The surface this binder covers on Leptospira fructosamine kinase is a patch of aromatic side chains, bordered by serines and a few charged residues and built mostly from helices and loops. The binder is an 81-residue helical minibinder. All the structures and outcomes here are computed predictions, and none has been measured.

Target sequence: MVIHADLEEAICEGLDKLGILNSGYRPKVTFHSSSLNEIYLAKLPDHSFGVKVISNKEMAETEKESLEQLYRIGVRVPECYGTVQTGNFWLLVMDYIEPGSVPTAREDLIRSLKLLYRKDSNSWGWKRNNFIGTLSQKNQWYSSFEKFFWESRLSIQLNLALSRKLITTKDTENVKEVFQKFTEEWSLNQSNPRLIHGDLWSGNILTGKNGHSYLIDPSISFSHPEQDLAMLNLFGSSLNLEEMQRILSHSGIENPEHFKDRIPFWQMYPILVHINLFGPSYLSSLRQILRYYGKS

Starting binder: GLIERIIKTNKIIIRILEILIDTVERLIEEVIDKIENTPDGDYKEKEAYKRLLAALLYVLPMAHIKKVQTQNALKKAQAAQ

The predicted pose of the binder on its target:
Amino acid sequence: MVIHADLEEAICEGLDKLGILNSGYRPKVTFHSSSLNEIYLAKLPDHSFGVKVISNKEMAETEKESLEQLYRIGVRVPECYGTVQTGNFWLLVMDYIEPGSVPTAREDLIRSLKLLYRKDSNSWGWKRNNFIGTLSQKNQWYSSFEKFFWESRLSIQLNLALSRKLITTKDTENVKEVFQKFTEEWSLNQSNPRLIHGDLWSGNILTGKNGHSYLIDPSISFSHPEQDLAMLNLFGSSLNLEEMQRILSHSGIENPEHFKDRIPFWQMYPILVHINLFGPSYLSSLRQILRYYGKS
Amino acid sequence: GLIERIIKTNKIIIRILEILIDTVERLIEEVIDKIENTPDGDYKEKEAYKRLLAALLYVLPMAHIKKVQTQNALKKAQAAQ
């Protein structure tokens, strides 16, 4: 993949501003990967860095904050070295994780999730808005799970999808009915808020050659751990249901053996997010969830 | 020239990705139907369909992301024309 000379120079300039080029060596910069943002490999003799190129200052700052929060509590994330503006965009600089397939990575992932879900709060939500993909994820503090998840998660995505004519008013009514029924049935308002990753799927888990599993692209908030694990289940996961139940049990989540039946409830939010990001491709999956809970 | 080839190639890739997305969407609907019509007593068969559904759902965001990247590359090439 060819890198433009202007971008390579901007990356080098940004690394210099962060004090990373102290040795006097110029990094070898190559394209590494892309999701919603491009990531470049900046290779120095003694260390390799992942450089994420972001056009939105708030996206860069909220991702840096999330990575630093996760790092501080011992969750396996790439170490973040900072953000810097260069030209018309922002760089987020972190450790480069060399890919590998190592058996110990599974247990390292389990270790990180157990640590993550031990971090609790008296309130649901987060202190400032962040992002899920390119969509704004609204945050504020709530004393009630029901108000938090409805106002800041489901209703926002439902209203957006409805306004774009990607779903119907009946779909919206059905989601609301399922949400209200099972929030009450499973006593979710009595749950203890836990820090979660917020965008946990296999594409955001980097398995390193060192036997570690690194979580990337966090969209953190204090929510329910089943939100993370159900999303991990949605797109295919290296963790099986027994491992997920073990994580839930360790975290004090009630009736972890019934998680299987709760999975579709938690998948409504990430499916709606994907409908809003990519169009109606996931609509049949949303409607399957609604039928699972007796709605049509 | 080179710019014209980049434009042509990116348009072809976008079309291929559109076909892939459409095909995967149809397969998802078929697999959902299979899941709903497989009795709970057929544990292995039902679980196999669920694993297939998860794989199909995984392909969609990868294809959509690649399509967006290719559309952006196309816009850059057209602007350079």

In the starting model, the binder's second helix lays Leu57, Tyr58, Leu60, Pro61, Met62, His64 and Ile65 across the target's Trp201, Phe235, Phe278 and Tyr282. Its first helix runs along the target from Ser281 to Arg291. Each step below is applied to the best design so far and compared with it.

Step 1 makes two swaps in the binder, lysine 50 to aspartate and isoleucine 65 to tyrosine. Lys50 sits near the like charge of the target's Lys260, while Ile65 rests against its Ser35 and Phe278. Predicted affinity roughly matches the start, so neither swap is kept. Asp50 finds no stable partner, and Tyr65 keeps Ser35 but trades Phe278 for Leu36. The swaps may each do little, or they may cancel.

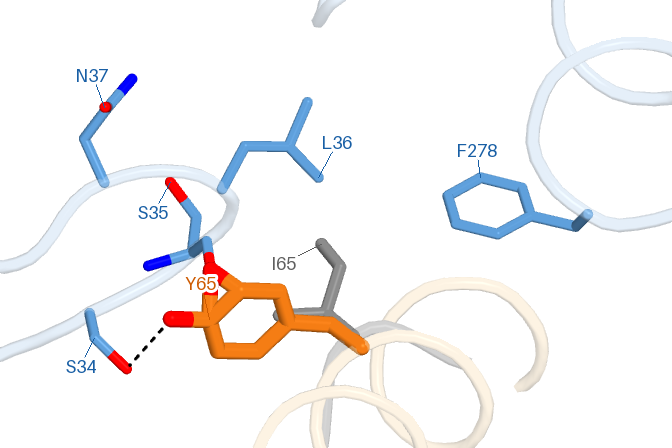
Isoleucine 65 to tyrosine near the target's Ser35, Leu36 and Phe278, with the old side chain gray, the new one orange and target residues blue. Throughout, dashed lines are the polar contacts of just the one model drawn; some don't hold up in repeat predictions, and the text doesn't count them.

Step 2 changes isoleucine 28 to lysine in the first helix, where the isoleucine only grazes the target's Ser284 and Ser285. With this swap the binder is predicted to bind less strongly, and Ile28 stays. The lysine cannot be placed reliably, so any explanation is tentative, but a charge may be costly in a partly enclosed spot.

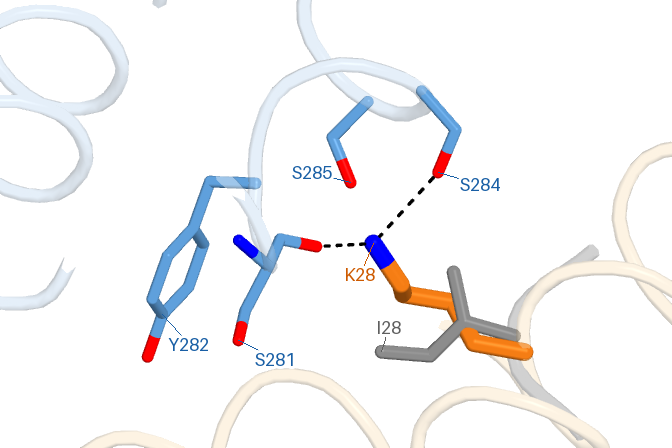
Isoleucine 28 to lysine, with the target's Ser281, Tyr282, Ser284 and Ser285.

Step 3 takes glutamate 25 to threonine. This first-helix glutamate lies against the target's Ser281 and hydrogen bonds to it. The computed call is improved binding, and Thr25 is carried forward. Threonine makes the same contacts, and farther away the binder's Val68 now meets the target's Leu36. A short, neutral side chain may reach the serine at a lower cost in flexibility and desolvation.

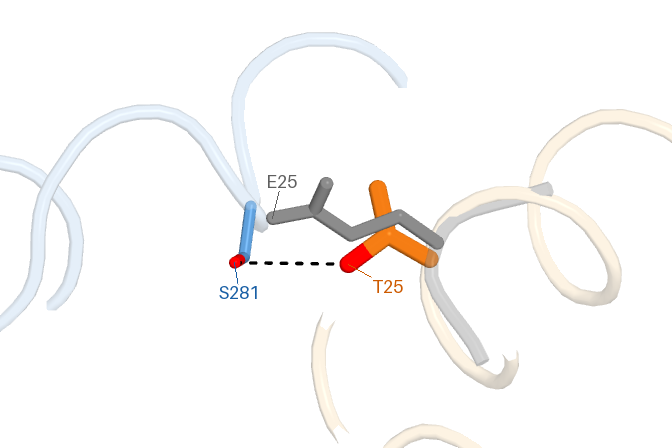
Glutamate 25 to threonine beside the target's Ser281.

Step 4 looks at alanine 54 to leucine in the second helix, where alanine brushes the target's Leu234, Phe235 and Gly236. The prediction is that it does little to binding, so alanine remains. Leucine only skims Asn233 and Leu234. The binder's Tyr58 exchanges Trp201 for Gly236 and its Lys76 gains a hydrogen bond to the target's Tyr40, apparently for no net benefit.

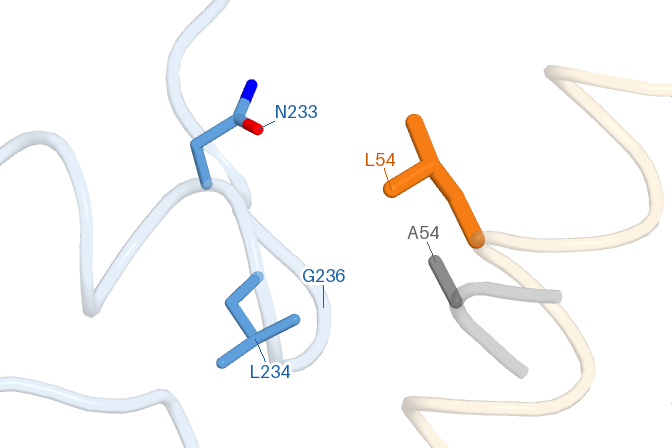
Alanine 54 to leucine, with the target's Asn233, Leu234 and Gly236.

Step 5 checks isoleucine 35 to tyrosine, at a first-helix site in faint contact with the target's Gln288. In silico it looks like a wash, and it is set aside. The ring engages Gln288 no more than isoleucine does, and the binder's Gln69 loses its hydrogen bond to the target's Ser35 backbone. Extra bulk seems to find little to hold here.

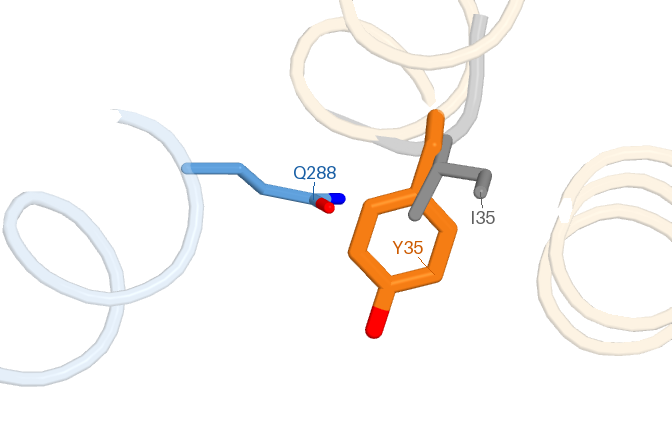
Isoleucine 35 to tyrosine near the target's Gln288.

Step 6 swaps tyrosine 58 to isoleucine. The tyrosine extends from the second helix onto the target's Trp201 and Phe235. Modelled affinity decreases, so Tyr58 is retained. Isoleucine still reaches Phe235 but not Trp201, and the binder's Met62 loses that tryptophan too. A broad ring can probably span these aromatics in a way that a short, branched side chain cannot.

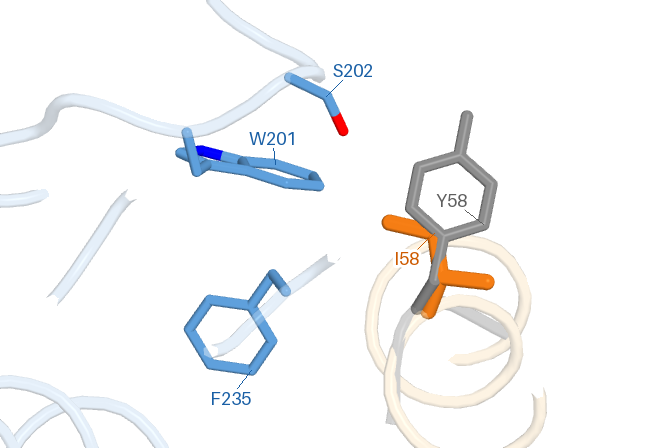
Tyrosine 58 to isoleucine, with the target's Trp201, Ser202 and Phe235.

Step 7 changes leucine 53 to asparagine, at a second-helix position that just reaches the target's Gln288. Bearing this swap, the binder is expected to bind more strongly, and Asn53 joins Thr25 in the best design so far. Asparagine touches Gln288 just as lightly, so the contacts do not explain the gain. A polar group may simply suit this edge of the interface.

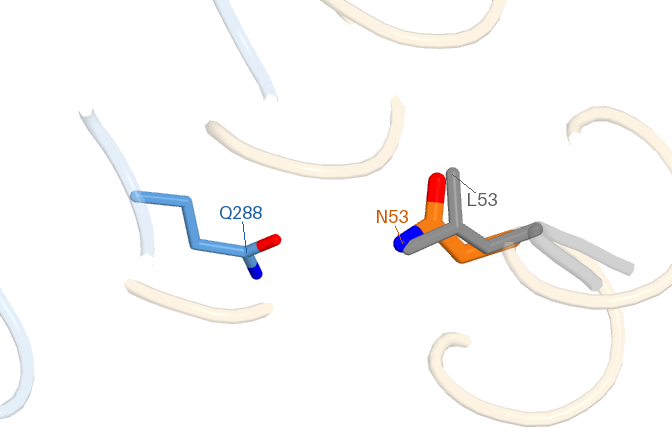
Leucine 53 to asparagine near the target's Gln288.

Step 8 takes threonine 25 to leucine. In the current model the threonine rests on the target's Ser281, though without a clear hydrogen bond. The computed call is greatly weakened binding, and Thr25 stays. Leucine still touches Ser281, but the binder's Leu60 loses that serine and its Val68 loses the target's Leu36. Since both glutamate and threonine fare better, the likely trouble is a bulky, wholly nonpolar group that cannot pair with the hydroxyl and shifts its neighbours.

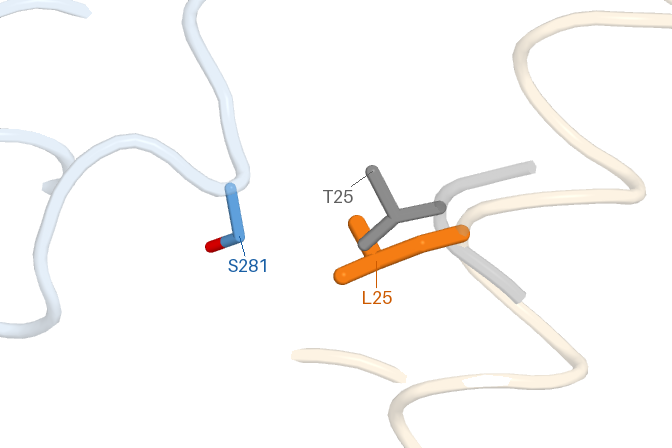
Threonine 25 to leucine beside the target's Ser281.

Step 9 combines alanine 54 to lysine with proline 61 to asparagine. Ala54 lightly contacts the target from Leu234 to Gly236, and Pro61 sits on its Trp201 and Phe235. The pair is predicted to enhance binding by a large margin, and both swaps are carried forward. Lys54 settles against Gly236, and the binder's Val68 picks up the target's Phe278. Asn61 keeps proline's aromatic contacts and adds hydrogen bonds to the target's His274 and Tyr282, including a backbone bond with the latter.

Proline lacks a backbone NH and strains the middle of a helix, so replacing it plausibly helps the helix while also satisfying polar groups among the rings. Neither swap is tested alone, however, so the credit belongs to the pair.

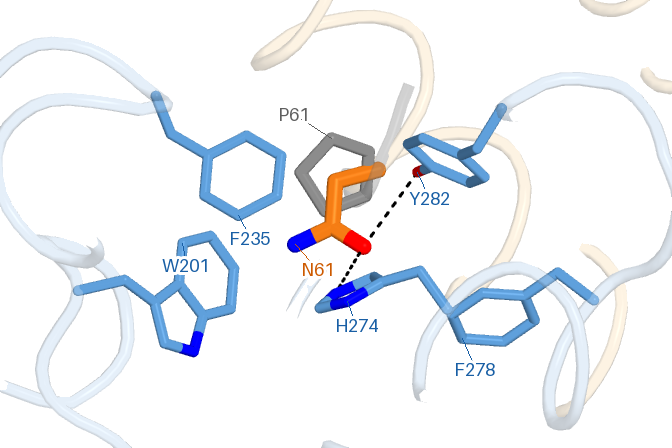
Proline 61 to asparagine among the target's Trp201, Phe235, His274, Phe278 and Tyr282.

Step 10 checks histidine 64 to valine. This second-helix histidine lies against the target's Phe278 and Tyr282 and hydrogen bonds to Ser281. The modelled result looks about even, and His64 remains. Valine holds only Phe278, and Asn61 loses its backbone bond with Tyr282. In possible compensation, the binder's Thr25 hydrogen bonds to Ser281 and its Ile65 reaches Phe278.

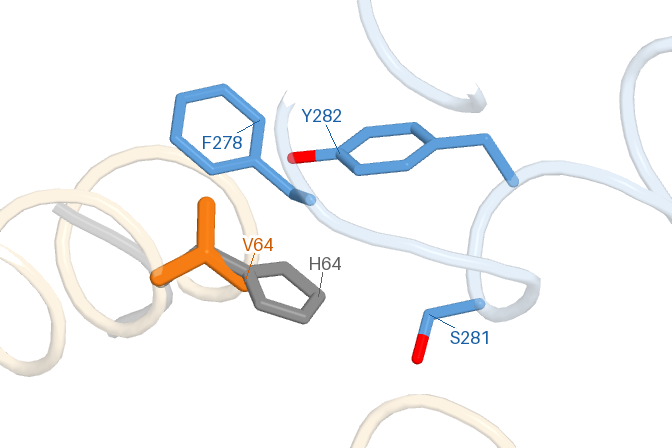
Histidine 64 to valine, with the target's Phe278, Ser281 and Tyr282.

Step 11 shortens glutamate 36 to aspartate in the first helix, where the glutamate lies along the target's Arg291 and forms a salt bridge with it. Predicted affinity is about level with the best design so far, which keeps Glu36. Aspartate preserves the salt bridge without the packing, and the binder's Gln69 sits less closely on the target's Ser34. Either acid seems long enough to pair with the arginine.

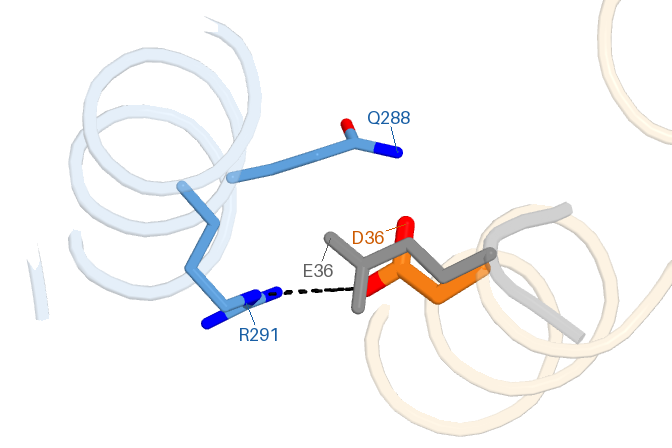
Glutamate 36 to aspartate near the target's Gln288 and Arg291.

Step 12 swaps lysine 50 to serine, at the second-helix site close to the target's Lys260. The binder is expected to bind with essentially unchanged strength, so Lys50 stays. Serine makes no lasting target contact, and the salt bridge between the binder's Glu47 and Lys260 disappears. That loss may offset any relief, or the repulsion may be mild to begin with, which would also fit the aspartate in step 1.

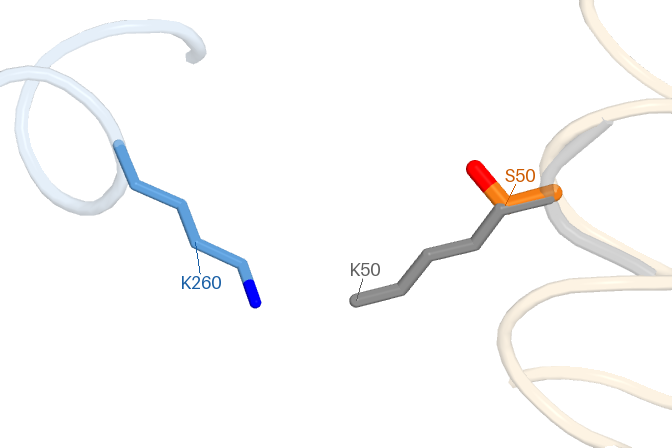
Lysine 50 to serine near the target's Lys260.

Step 13 pairs asparagine 61 to lysine with histidine 64 to aspartate. Asn61 touches the target's Trp201 and Phe235 and bonds to His274 and Tyr282, while His64 touches Phe278 and Tyr282 and bonds to Ser281. The computed call is no real change, and neither is adopted. Lys61 keeps Trp201, Phe235 and the His274 bond. Asp64 keeps both its rings and takes over hydrogen bonding to Tyr282, and Thr25 does the same for Ser281, though Gln69 again eases off Ser34. The same polar groups on the target still find partners, which may explain the tie.

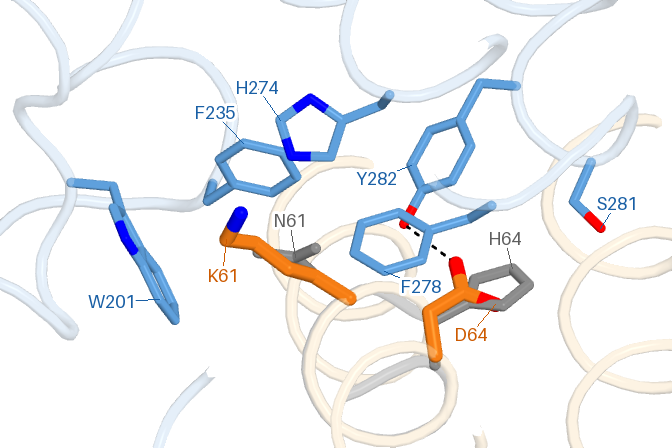
Asparagine 61 to lysine and histidine 64 to aspartate, with the target's Trp201, Phe235, His274, Phe278, Ser281 and Tyr282.

Step 14 looks at lysine 54 to tyrosine together with methionine 62 to arginine. Lys54 leans on the target's Gly236, and Met62 on its Trp201. The prediction shows little effect on binding, so both are left behind. Tyr54 moves to the target's Asn233, touching and hydrogen bonding to it, while Arg62 still lies on Trp201. Arginine's long side chain can probably cover the ring much as methionine does, although opposing effects cannot be excluded.

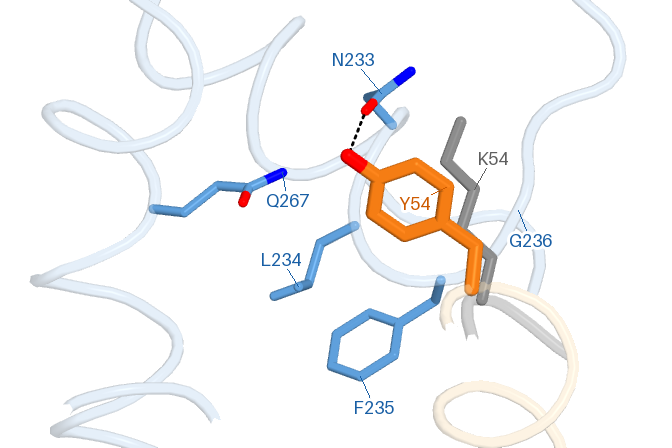
Lysine 54 to tyrosine, with the target's Asn233, Leu234, Phe235 and Gly236.

Step 15 checks histidine 64 to serine, again replacing the ring that meets the target's Phe278, Tyr282 and Ser281. In silico this looks like a draw, and His64 is retained. Serine keeps only Phe278, and as with valine, Thr25 bonds to Ser281 and Ile65 meets Phe278. Neighbouring binder residues appear able to cover for a smaller side chain here.

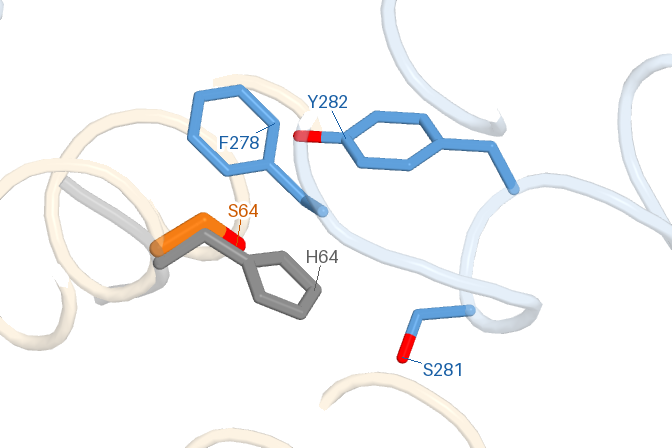
Histidine 64 to serine, with the target's Phe278, Ser281 and Tyr282.

Step 16 changes leucine 60 to phenylalanine, where the second helix presses on the target's Ser281 and Tyr282. Predicted affinity falls, so Leu60 stays. Phenylalanine touches the same residues, but the binder's Thr25 loses contact with Ser281. The larger ring probably crowds the spot where both binder helices meet this serine, mirroring the displacement of Leu60 in step 8.

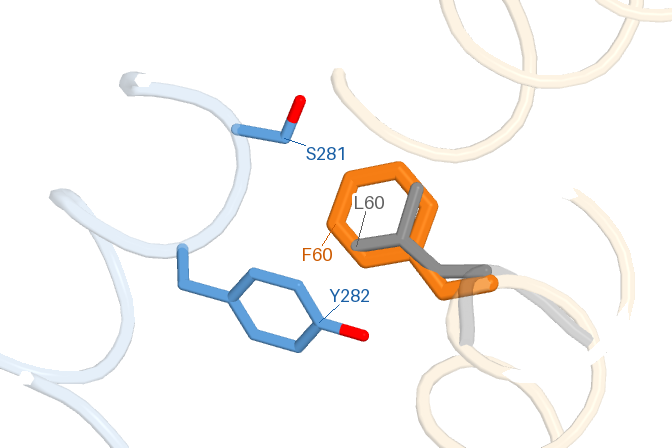
Leucine 60 to phenylalanine against the target's Ser281 and Tyr282.

The best design overall is the one from step 9, carrying glutamate 25 to threonine, leucine 53 to asparagine, alanine 54 to lysine and proline 61 to asparagine. It is predicted to bind far better than the start, and its interface is modelled with confidence.

Final binder: GLIERIIKTNKIIIRILEILIDTVTRLIEEVIDKIENTPDGDYKEKEAYKRLNKALLYVLNMAHIKKVQTQNALKKAQAAQ

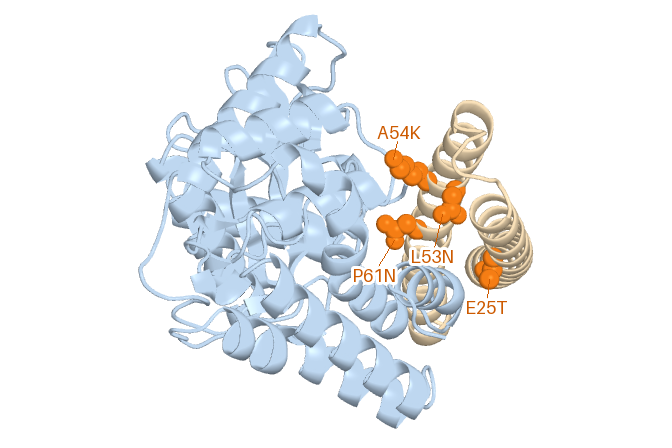
The whole final complex, with the target pale blue, the binder pale orange and the side chains that differ from the start as orange spheres.

For this target, the predictions favor a helix that covers the aromatic patch with Leu57, Leu60, a ring at position 58 and a long side chain at 62. Within that cover they favor a hydrogen bonding residue at 61 that reaches the target's His274, with the caveat that the gain from Asn61 comes jointly with Lys54. They also prefer small, polar threonine at 25, facing the target's Ser281, and asparagine over leucine at 53.

Around the rim, the best model pairs the binder's Glu36, Glu47 and Lys76 with the target's Arg291, Lys260 and Glu38, respectively, while Ile65, Val68 and Gln69 hold the target's Ser34 to Leu36 stretch. Binder positions 35, 50 and 64 tolerate the alternatives tried, and either acid serves at 36. The predictions argue against lysine at 28, trading the ring at 58 for isoleucine, and above all extra nonpolar bulk around the target's Ser281, where phenylalanine at 60 is costly and leucine at 25 much more so.